Side-chain swaps in a minibinder against lumazine synthase

The starting design is a 78-residue, three-helix minibinder that lays its second and third helices against a largely helical face of bacterial 6,7-dimethyl-8-ribityllumazine synthase. All structures and binding changes here come from computation, with nothing measured.

Target sequence: MRKLAIVVSEFNSLITDKMLEGALEEAYAQGLKDSQICIKKVPGAVELPYAAKLLAETKEFDAIVLLGCVIRGETDHYDYVCDQVSYGTQKVMHQYNLPVIFGILTTHNKEQALERVGGKKGHKGKYSIQAAITMAKMKKDILEQGV

Starting binder: QNYDDEKFTPEEIEEEFSKLIKAAEDYPDPSFMQDVRIALIRLLHANVGDEEYKKYKARFRAFEDRFEERYFAAEERR

Predicted structure:
């Protein structure tokens, strides 16, 4: 039995609500049950890696999906947020040998983000769940079967 | 309790849907609205097929549009 955690940022909720909806729909389409899906909410994208670390420390999950949206503003804070979240996500993966999926949109505007949560550019939330299940399976196959 | 083996009747599903909508109306908060959306998706997935899911989702989306007009306008000012 596989257990999945989803952490969703509440900042830019117009986008992240759509991300979570599609992610849940995909998890159910992949055959996960309610008991296999843990959902946690954080204030913003910069909190996503720490929540991932807390969940990884429980050792209960086969993968963690981080959902967030960072929109480029008029300052250079955008780059710092994106770098911080990206590096923090990698650190959790390496420390716990656990798939932590970077399901975070980093776009120039809301319109570009909307295109990627059910618009013409697909659905980042759904793709993130697909990646989580794929990587959890790959880890199990390699480590338990020897390749 | 095996939830997957014991499904709500169509009437019970409609009652639960209405209760969720009313809860969101009575406590208009964006974070609570997300909790309501999660609960609704879980209810519908466990109990209805794809065609009925789409119908309930459309009804919920109509409700969400009214809520979003109220709260996203205020949130954007922050």
């Amino acid at each position: 039995m596989r257990k999945l955690a989803i952490v969703v940022s509440e900042f830019n909720s117009l986008i992240t609500d759509k991300m979570l909806e599609g992610a849940l729909e995909e998890a159910y389409a992949q055959g996960l049950k309610d008991s296999q899906i843990c959902i946690k909410k954080v204030p913003g994208a910069v909190e996503l890696p720490y929540a991932a670390k807390l969940l990884a420390e429980t050792k209960e999950f086969d993968a963690i999906v981080l959902l967030g949206c960072v929109i480029r503003g008029e300052t250079d804070h955008y780059d710092y947020v994106c770098d911080q979240v990206s590096y923090g996500t990698q650190k959790v993966m390496h420390q716990y040998n656990l798939p932590v999926i970077f399901g975070i949109l980093t776009t120039h505007n809301k319109e570009q983000a909307l295109e990627r949560v059910g618009g013409k550019k697909g659905h980042k939330g759904k793709y993130s769940i697909q990646a989580a299940i794929t990587m959890a399976k790959m880890k199990k196959d390699i480590l338990e079967q020897g390749v | 309790q095996n939830y997957d083996d014991e499904k709500f009747t169509p009437e019970e599903i409609e009652e639960e849907f209405s209760k969720l909508i009313k809860a969101a109306e009575d406590y208009p908060d964006p974070s609570f609205m997300q909790d309501v959306r999660i609960a609704l998706i879980r209810l519908l997935h466990a109990n209805v097929g794809d065609e009925e899911y789409k119908k309930y989702k459309a009804r919920f989306r109509a409700f969400e549009d009214r809520f979003e007009e109220r709260y996203f306008a205020a949130e954007e000012r922050r």

On binder helix 2, Ser31 hydrogen-bonds to target Glu10 and Lys41, and Asp35 forms a salt bridge with that lysine. The binder's Gln34 and Arg37 engage target Asp17, while its Ile38 and Ile41 cover a patch that includes target Leu20, Leu24, Tyr28 and Ile39. Binder Arg42 pairs with target Asp34, and His45 rests on target Tyr28. From helix 3, Tyr53 and Lys57 meet target Glu25, and Arg61 sits near a like charge, target Lys18. Each mutant is built on and compared with the best design so far, the incumbent.

1. Q34E/I41M/R61W/E76A is predicted to be very harmful. The binder can no longer be placed reliably, so there are no new contacts to read. Glutamate in place of Gln34, which hydrogen-bonds to target Asp17, may introduce repulsion, but the blame cannot be divided among four swaps.

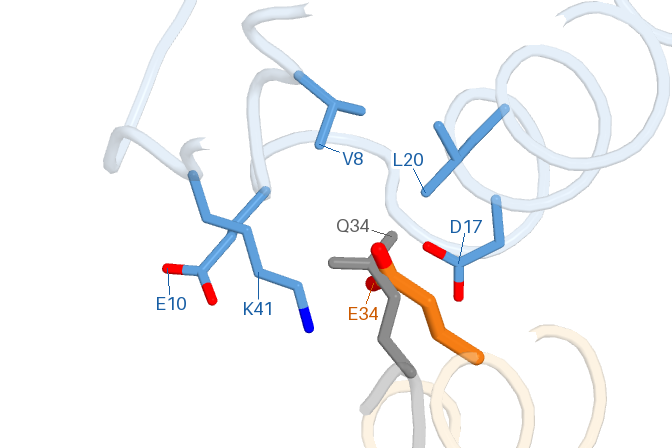
Q34E with target Val8, Glu10, Asp17, Leu20 and Lys41, showing the old side chain in gray, the new in orange and target residues in blue. Each close-up shows one of several predicted models, with close polar atoms joined by dashes; some don't hold up in repeat predictions, and the text doesn't count them.

2. I41Q is inferior to the starting design by the score. The isoleucine lies against target Glu21, Leu24 and Tyr28, and with glutamine no dependable binding mode emerges. This version of the interface probably relies on that hydrophobic contact.

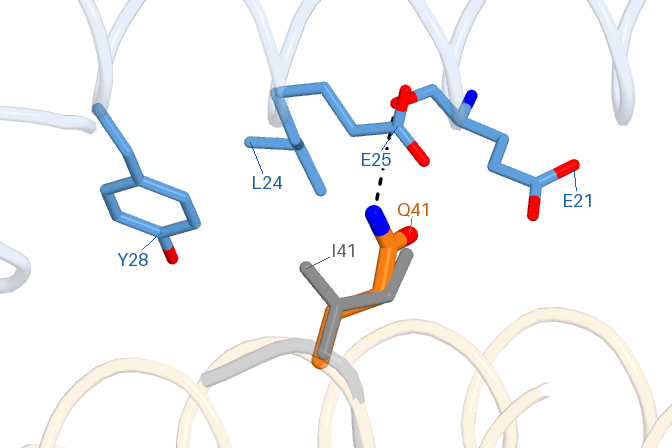
I41Q beside target Glu21, Leu24, Glu25 and Tyr28.

3. Y53E, on helix 3, is predicted to be harmful. Tyrosine both leans on target Glu25 and hydrogen-bonds to it, whereas the mutant's placement is uncertain. A carboxylate would be expected to repel that partner.

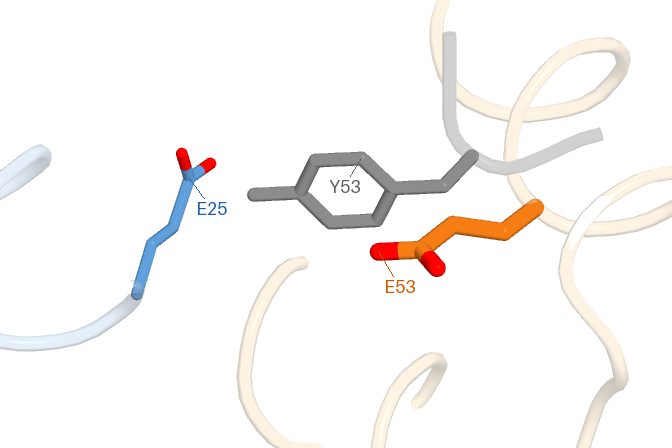
Y53E with target Glu25.

4. F72L comes out harmless in the prediction, with no real gain. Neither side chain makes lasting contact with the target from this spot on helix 3, and the starting design remains the incumbent.

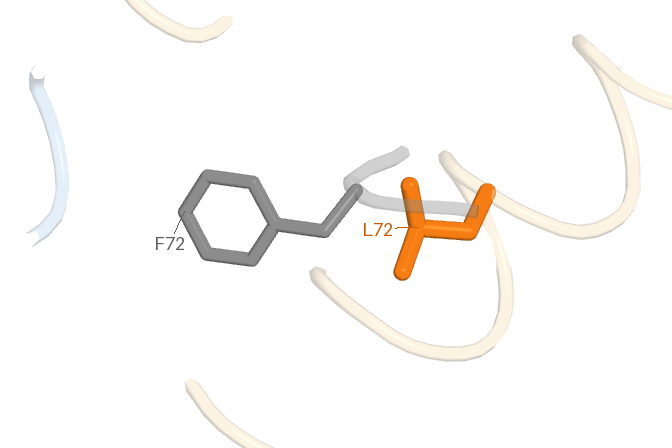
F72L, with the old binder laid onto the new pose and no target residue near enough to draw.

5. E64W is superior by the score and becomes the incumbent. The helix 3 glutamate has no stable partner, and tryptophan only grazes target Asp17. More changes around it: binder Glu68 now reaches target Leu14 and Lys18, and Arg37 moves its salt bridge from target Asp17 to Glu21, though helix 2 gives up some hydrophobic packing. The benefit may come from this rearrangement, or from removing a negative charge near Asp17.

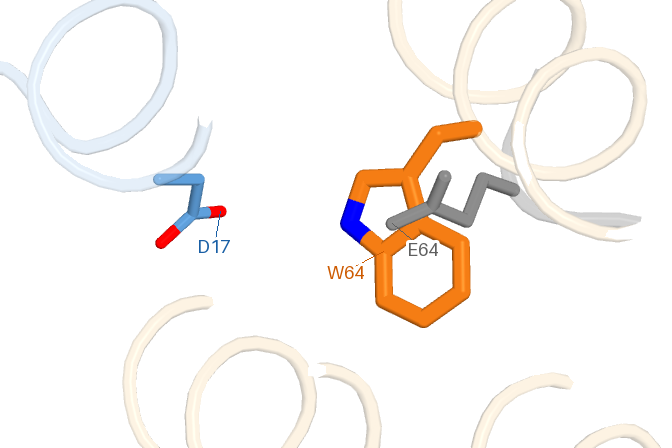
E64W with target Asp17.

6. I41Q, now in the presence of Trp64, is predicted to be harmless but no better, so it is not kept. Glutamine loses target Tyr28, stays against Glu21 and Leu24, and hydrogen-bonds to the Glu21 backbone. Binder Arg37 also recovers its bridge to target Asp17. Compare mutant 2: what a swap costs depends on the rest of the binder.

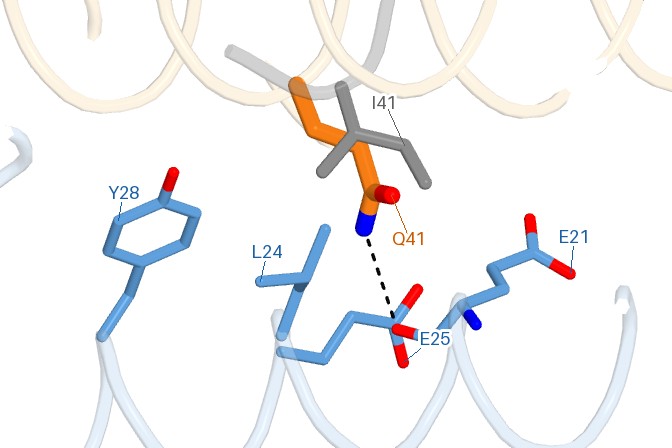
I41Q among target Glu21, Leu24, Glu25 and Tyr28.

7. Q34I is predicted to be helpful and is carried forward. This helix 2 position surrenders a hydrogen bond to target Asp17, keeps its contact with target Lys41 and adds one with Glu10. Charged residues have nonpolar stems, and isoleucine plausibly fits against those better than an amide does.

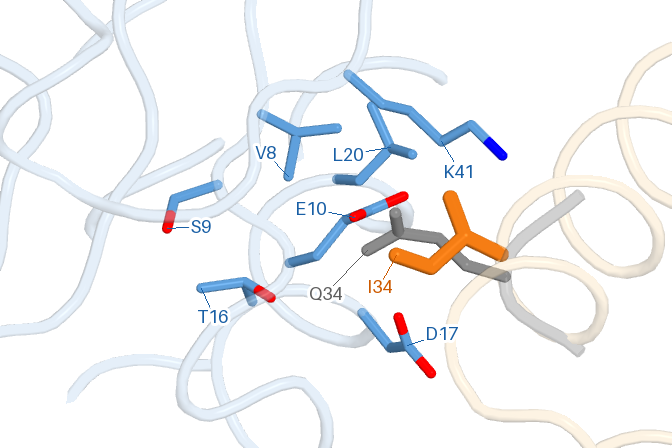
Q34I amid target residues including Glu10, Asp17 and Lys41.

8. With I38Y/H45M/K57R/E68M, the design is far inferior by the score, and no trustworthy pose remains. All four swaps disturb existing contacts: Ile38 with target Leu20 and Ile39, His45 with target Tyr28, Lys57 with target Glu25, and Glu68 with target Leu14 and Lys18. Crowding by tyrosine and the loss of a salt bridge are possible causes, but neither is isolated.

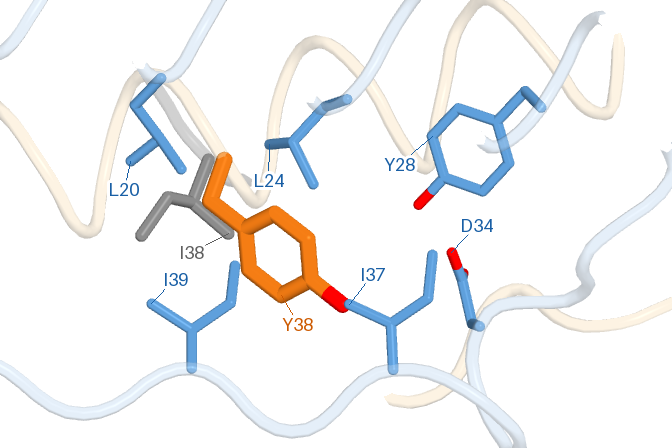
I38Y with target Leu20, Leu24, Tyr28, Asp34, Ile37 and Ile39.

9. I13M/I41Q/W64H/E68A is superior by the score, and all four swaps enter the incumbent. The binder shifts, with His64 settling on target Leu14 and Asp17, where tryptophan only brushed the aspartate. Ala68 retains target Leu14 without the bridge to Lys18, Gln41 keeps only target Leu24, and Met13 on helix 1 stays out of the interface. Binder Ile34 gains target Val8 and Arg37 gains target Asp17 and Leu20, while contacts near the binder's N-terminus disappear. The credit belongs to the combination.

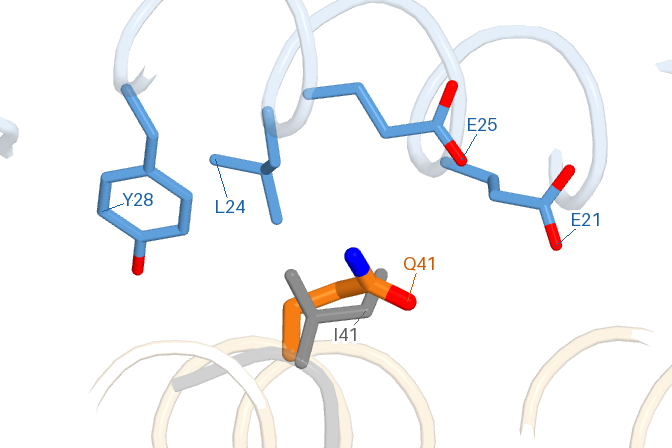
I41Q shown with target Glu21, Leu24, Glu25 and Tyr28.

10. E75K is about level with the incumbent by the score and is not adopted. Glutamate merely skims target Phe11 and Ser13, and lysine finds no consistent partner, so charge seems to matter little at this position late in helix 3.

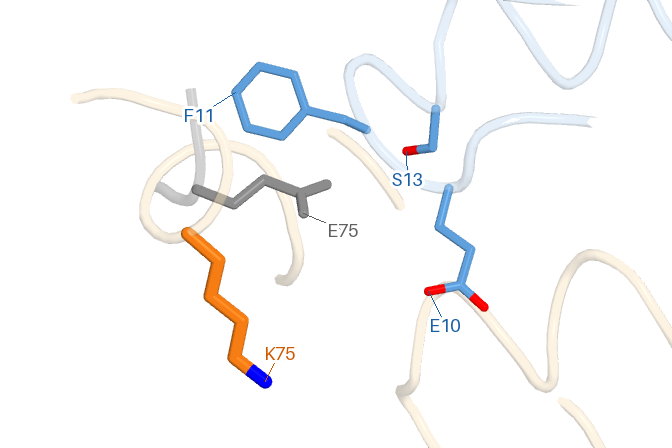
E75K near target Glu10, Phe11 and Ser13.

11. The prediction for R42A is that it is harmful. In the incumbent, this helix 2 arginine lies against target Asp34, while alanine hardly reaches that residue or Tyr28. Length, and perhaps positive charge near the aspartate, appears useful.

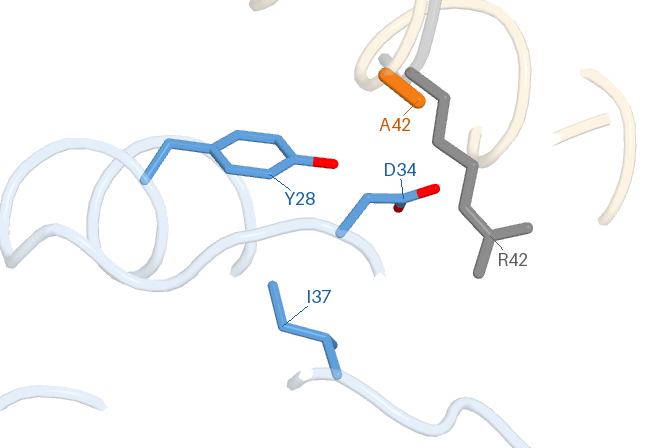
R42A with target Tyr28, Asp34 and Ile37.

12. I34Q/F63L/H64A/F72L is far inferior by the score. The pose shifts, the packing of Ile34 against target Val8, Glu10 and Lys41 fades to glancing contacts, and Ala64 loses target Leu14 and Asp17. Leu72 picks up target Leu14, and position 63 remains uninvolved. The losses at 34 and 64 are the likeliest causes, though this mutant cannot separate them.

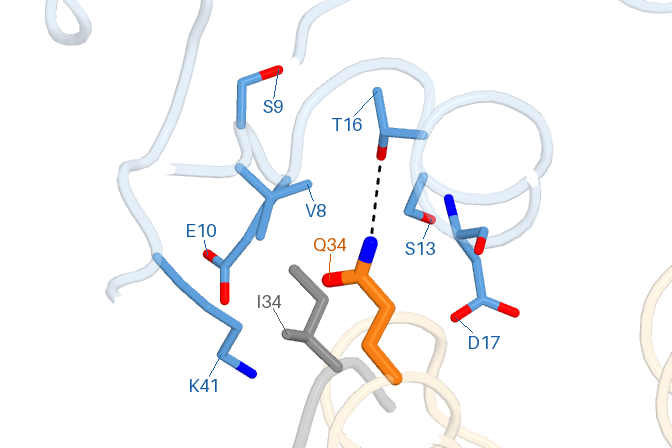
I34Q amid target residues including Val8, Glu10, Thr16, Asp17 and Lys41.

13. A68L is predicted to be harmful. Both side chains touch target Leu14, so the contacts do not explain the result. One guess is that alanine lets helix 3 sit closer in the present pose.

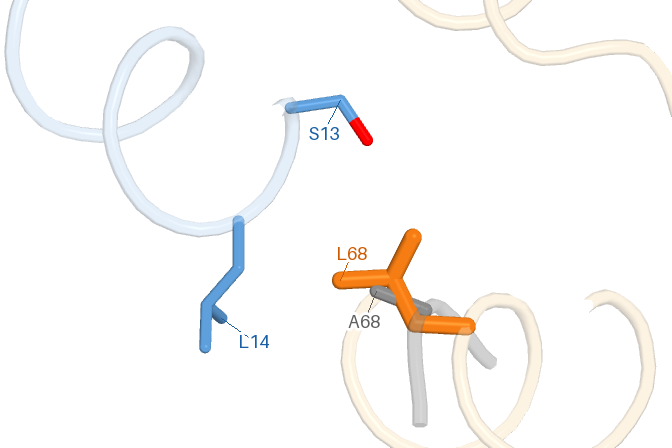
A68L beside target Ser13 and Leu14.

14. Y53K leaves the design far inferior by the score. Lysine might seem a natural partner for target Glu25, but it makes no lasting contact where tyrosine supplied packing and a hydrogen bond. The binder shifts, and its Lys57 lets go of target Glu21 and Glu25. With both charges faring poorly here, the ring and its hydroxyl are probably what count.

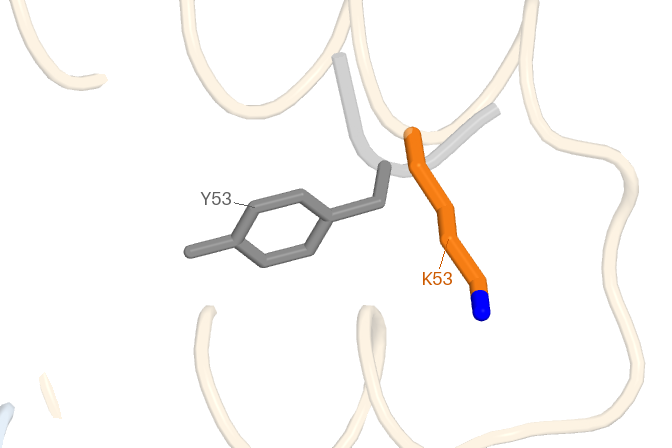
Y53K, with the old binder laid onto the new pose and no target residue within drawing range.

15. D35W is predicted to be severely harmful. The salt bridge to target Lys41 gives way to a faint touch, and the binder adopts a different pose. That charge pair may hold helix 2 in register, although tryptophan's bulk could also contribute.

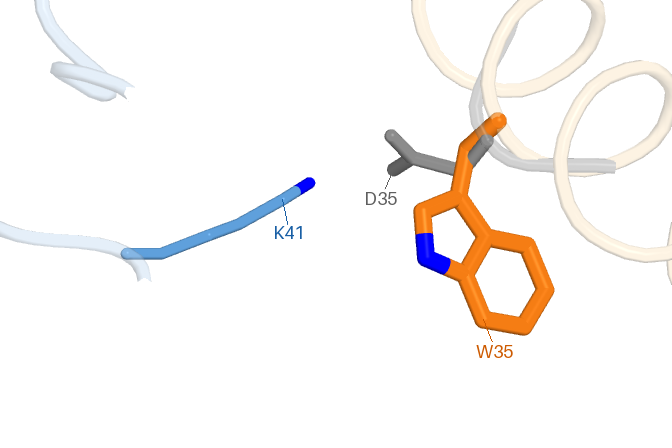
D35W with target Lys41, the old binder laid onto the new pose.

16. By the score, H64N is far inferior. Asparagine gains a hydrogen bond to target Asp17, but histidine's packing against Leu14 and Asp17 is lost and the pose moves. A ring's flat surface seems worth more here than an additional polar bond.

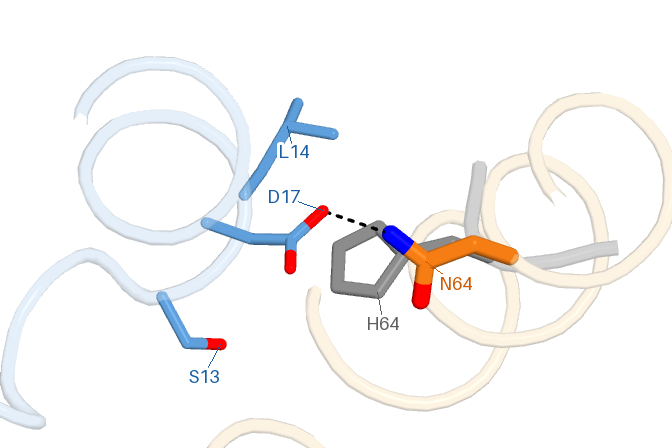
H64N with target Ser13, Leu14 and Asp17.

17. S31Q/D35N/E76R/R77W is predicted to be very harmful. The hydrogen bonds from Ser31 to target Glu10 and Lys41 vanish, along with the salt bridge from Asp35. In the shifted pose Gln31 lies on target Leu14 and Asn35 just reaches target Asp17. Binder positions 76 and 77 have little or no contact before or after, which points to the helix 2 swaps without proving it.

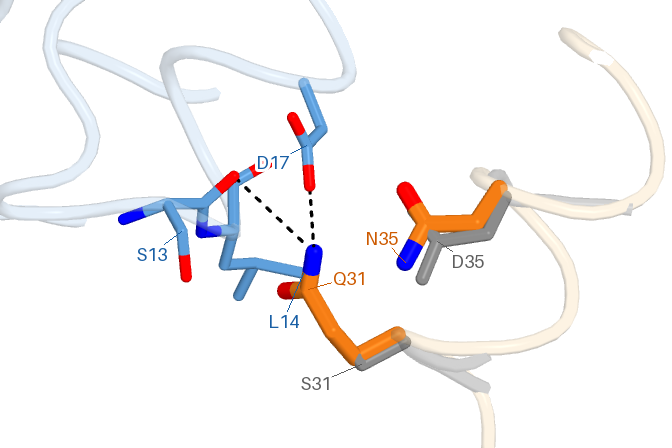
S31Q and D35N with target Ser13, Leu14 and Asp17, the old binder laid onto the new pose.

The best design overall is mutant 9, which differs from the start by I13M/Q34I/I41Q/E64H/E68A. It is far superior to the start by the score, and its interface is modelled with confidence.

Final binder: QNYDDEKFTPEEMEEEFSKLIKAAEDYPDPSFMIDVRIALQRLLHANVGDEEYKKYKARFRAFHDRFAERYFAAEERR

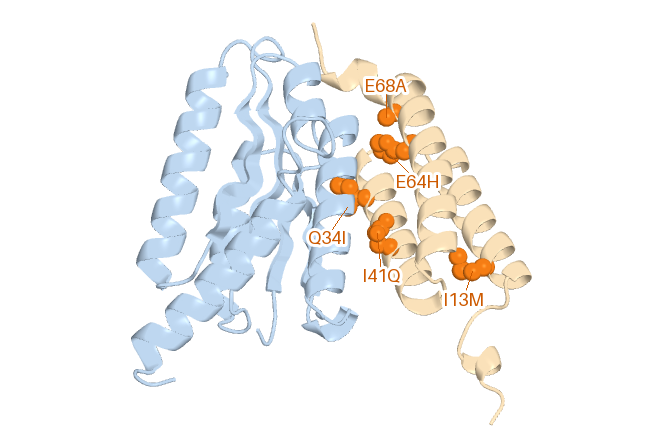
The final complex, with the target pale blue, the binder pale orange and side chains that differ from the start as orange spheres.

On binder helix 2, the predictions favor Ser31 and Asp35 as polar partners for target Lys41, a hydrophobic Ile34 against target Val8, Glu10 and Lys41, and a long Arg42 beside target Asp34. Ile38 and His45 cover target Ile39 and Tyr28, though neither is tested alone, and binder position 41 accepts glutamine only in some backgrounds.

On helix 3, they favor Tyr53 against target Glu25, a ring at 64 near target Leu14 and Asp17, and alanine over leucine at 68. The modelled interface also matches charges, with binder Arg37, Lys57 and Arg61 along the target's acidic Asp17, Glu21 and Glu25, and binder Asp65 paired with target Lys18. The swaps to avoid are those that put a charge at 53, shorten 42, replace the aspartate at 35 with bulk, or trade the packing at 34 or 64 for an amide.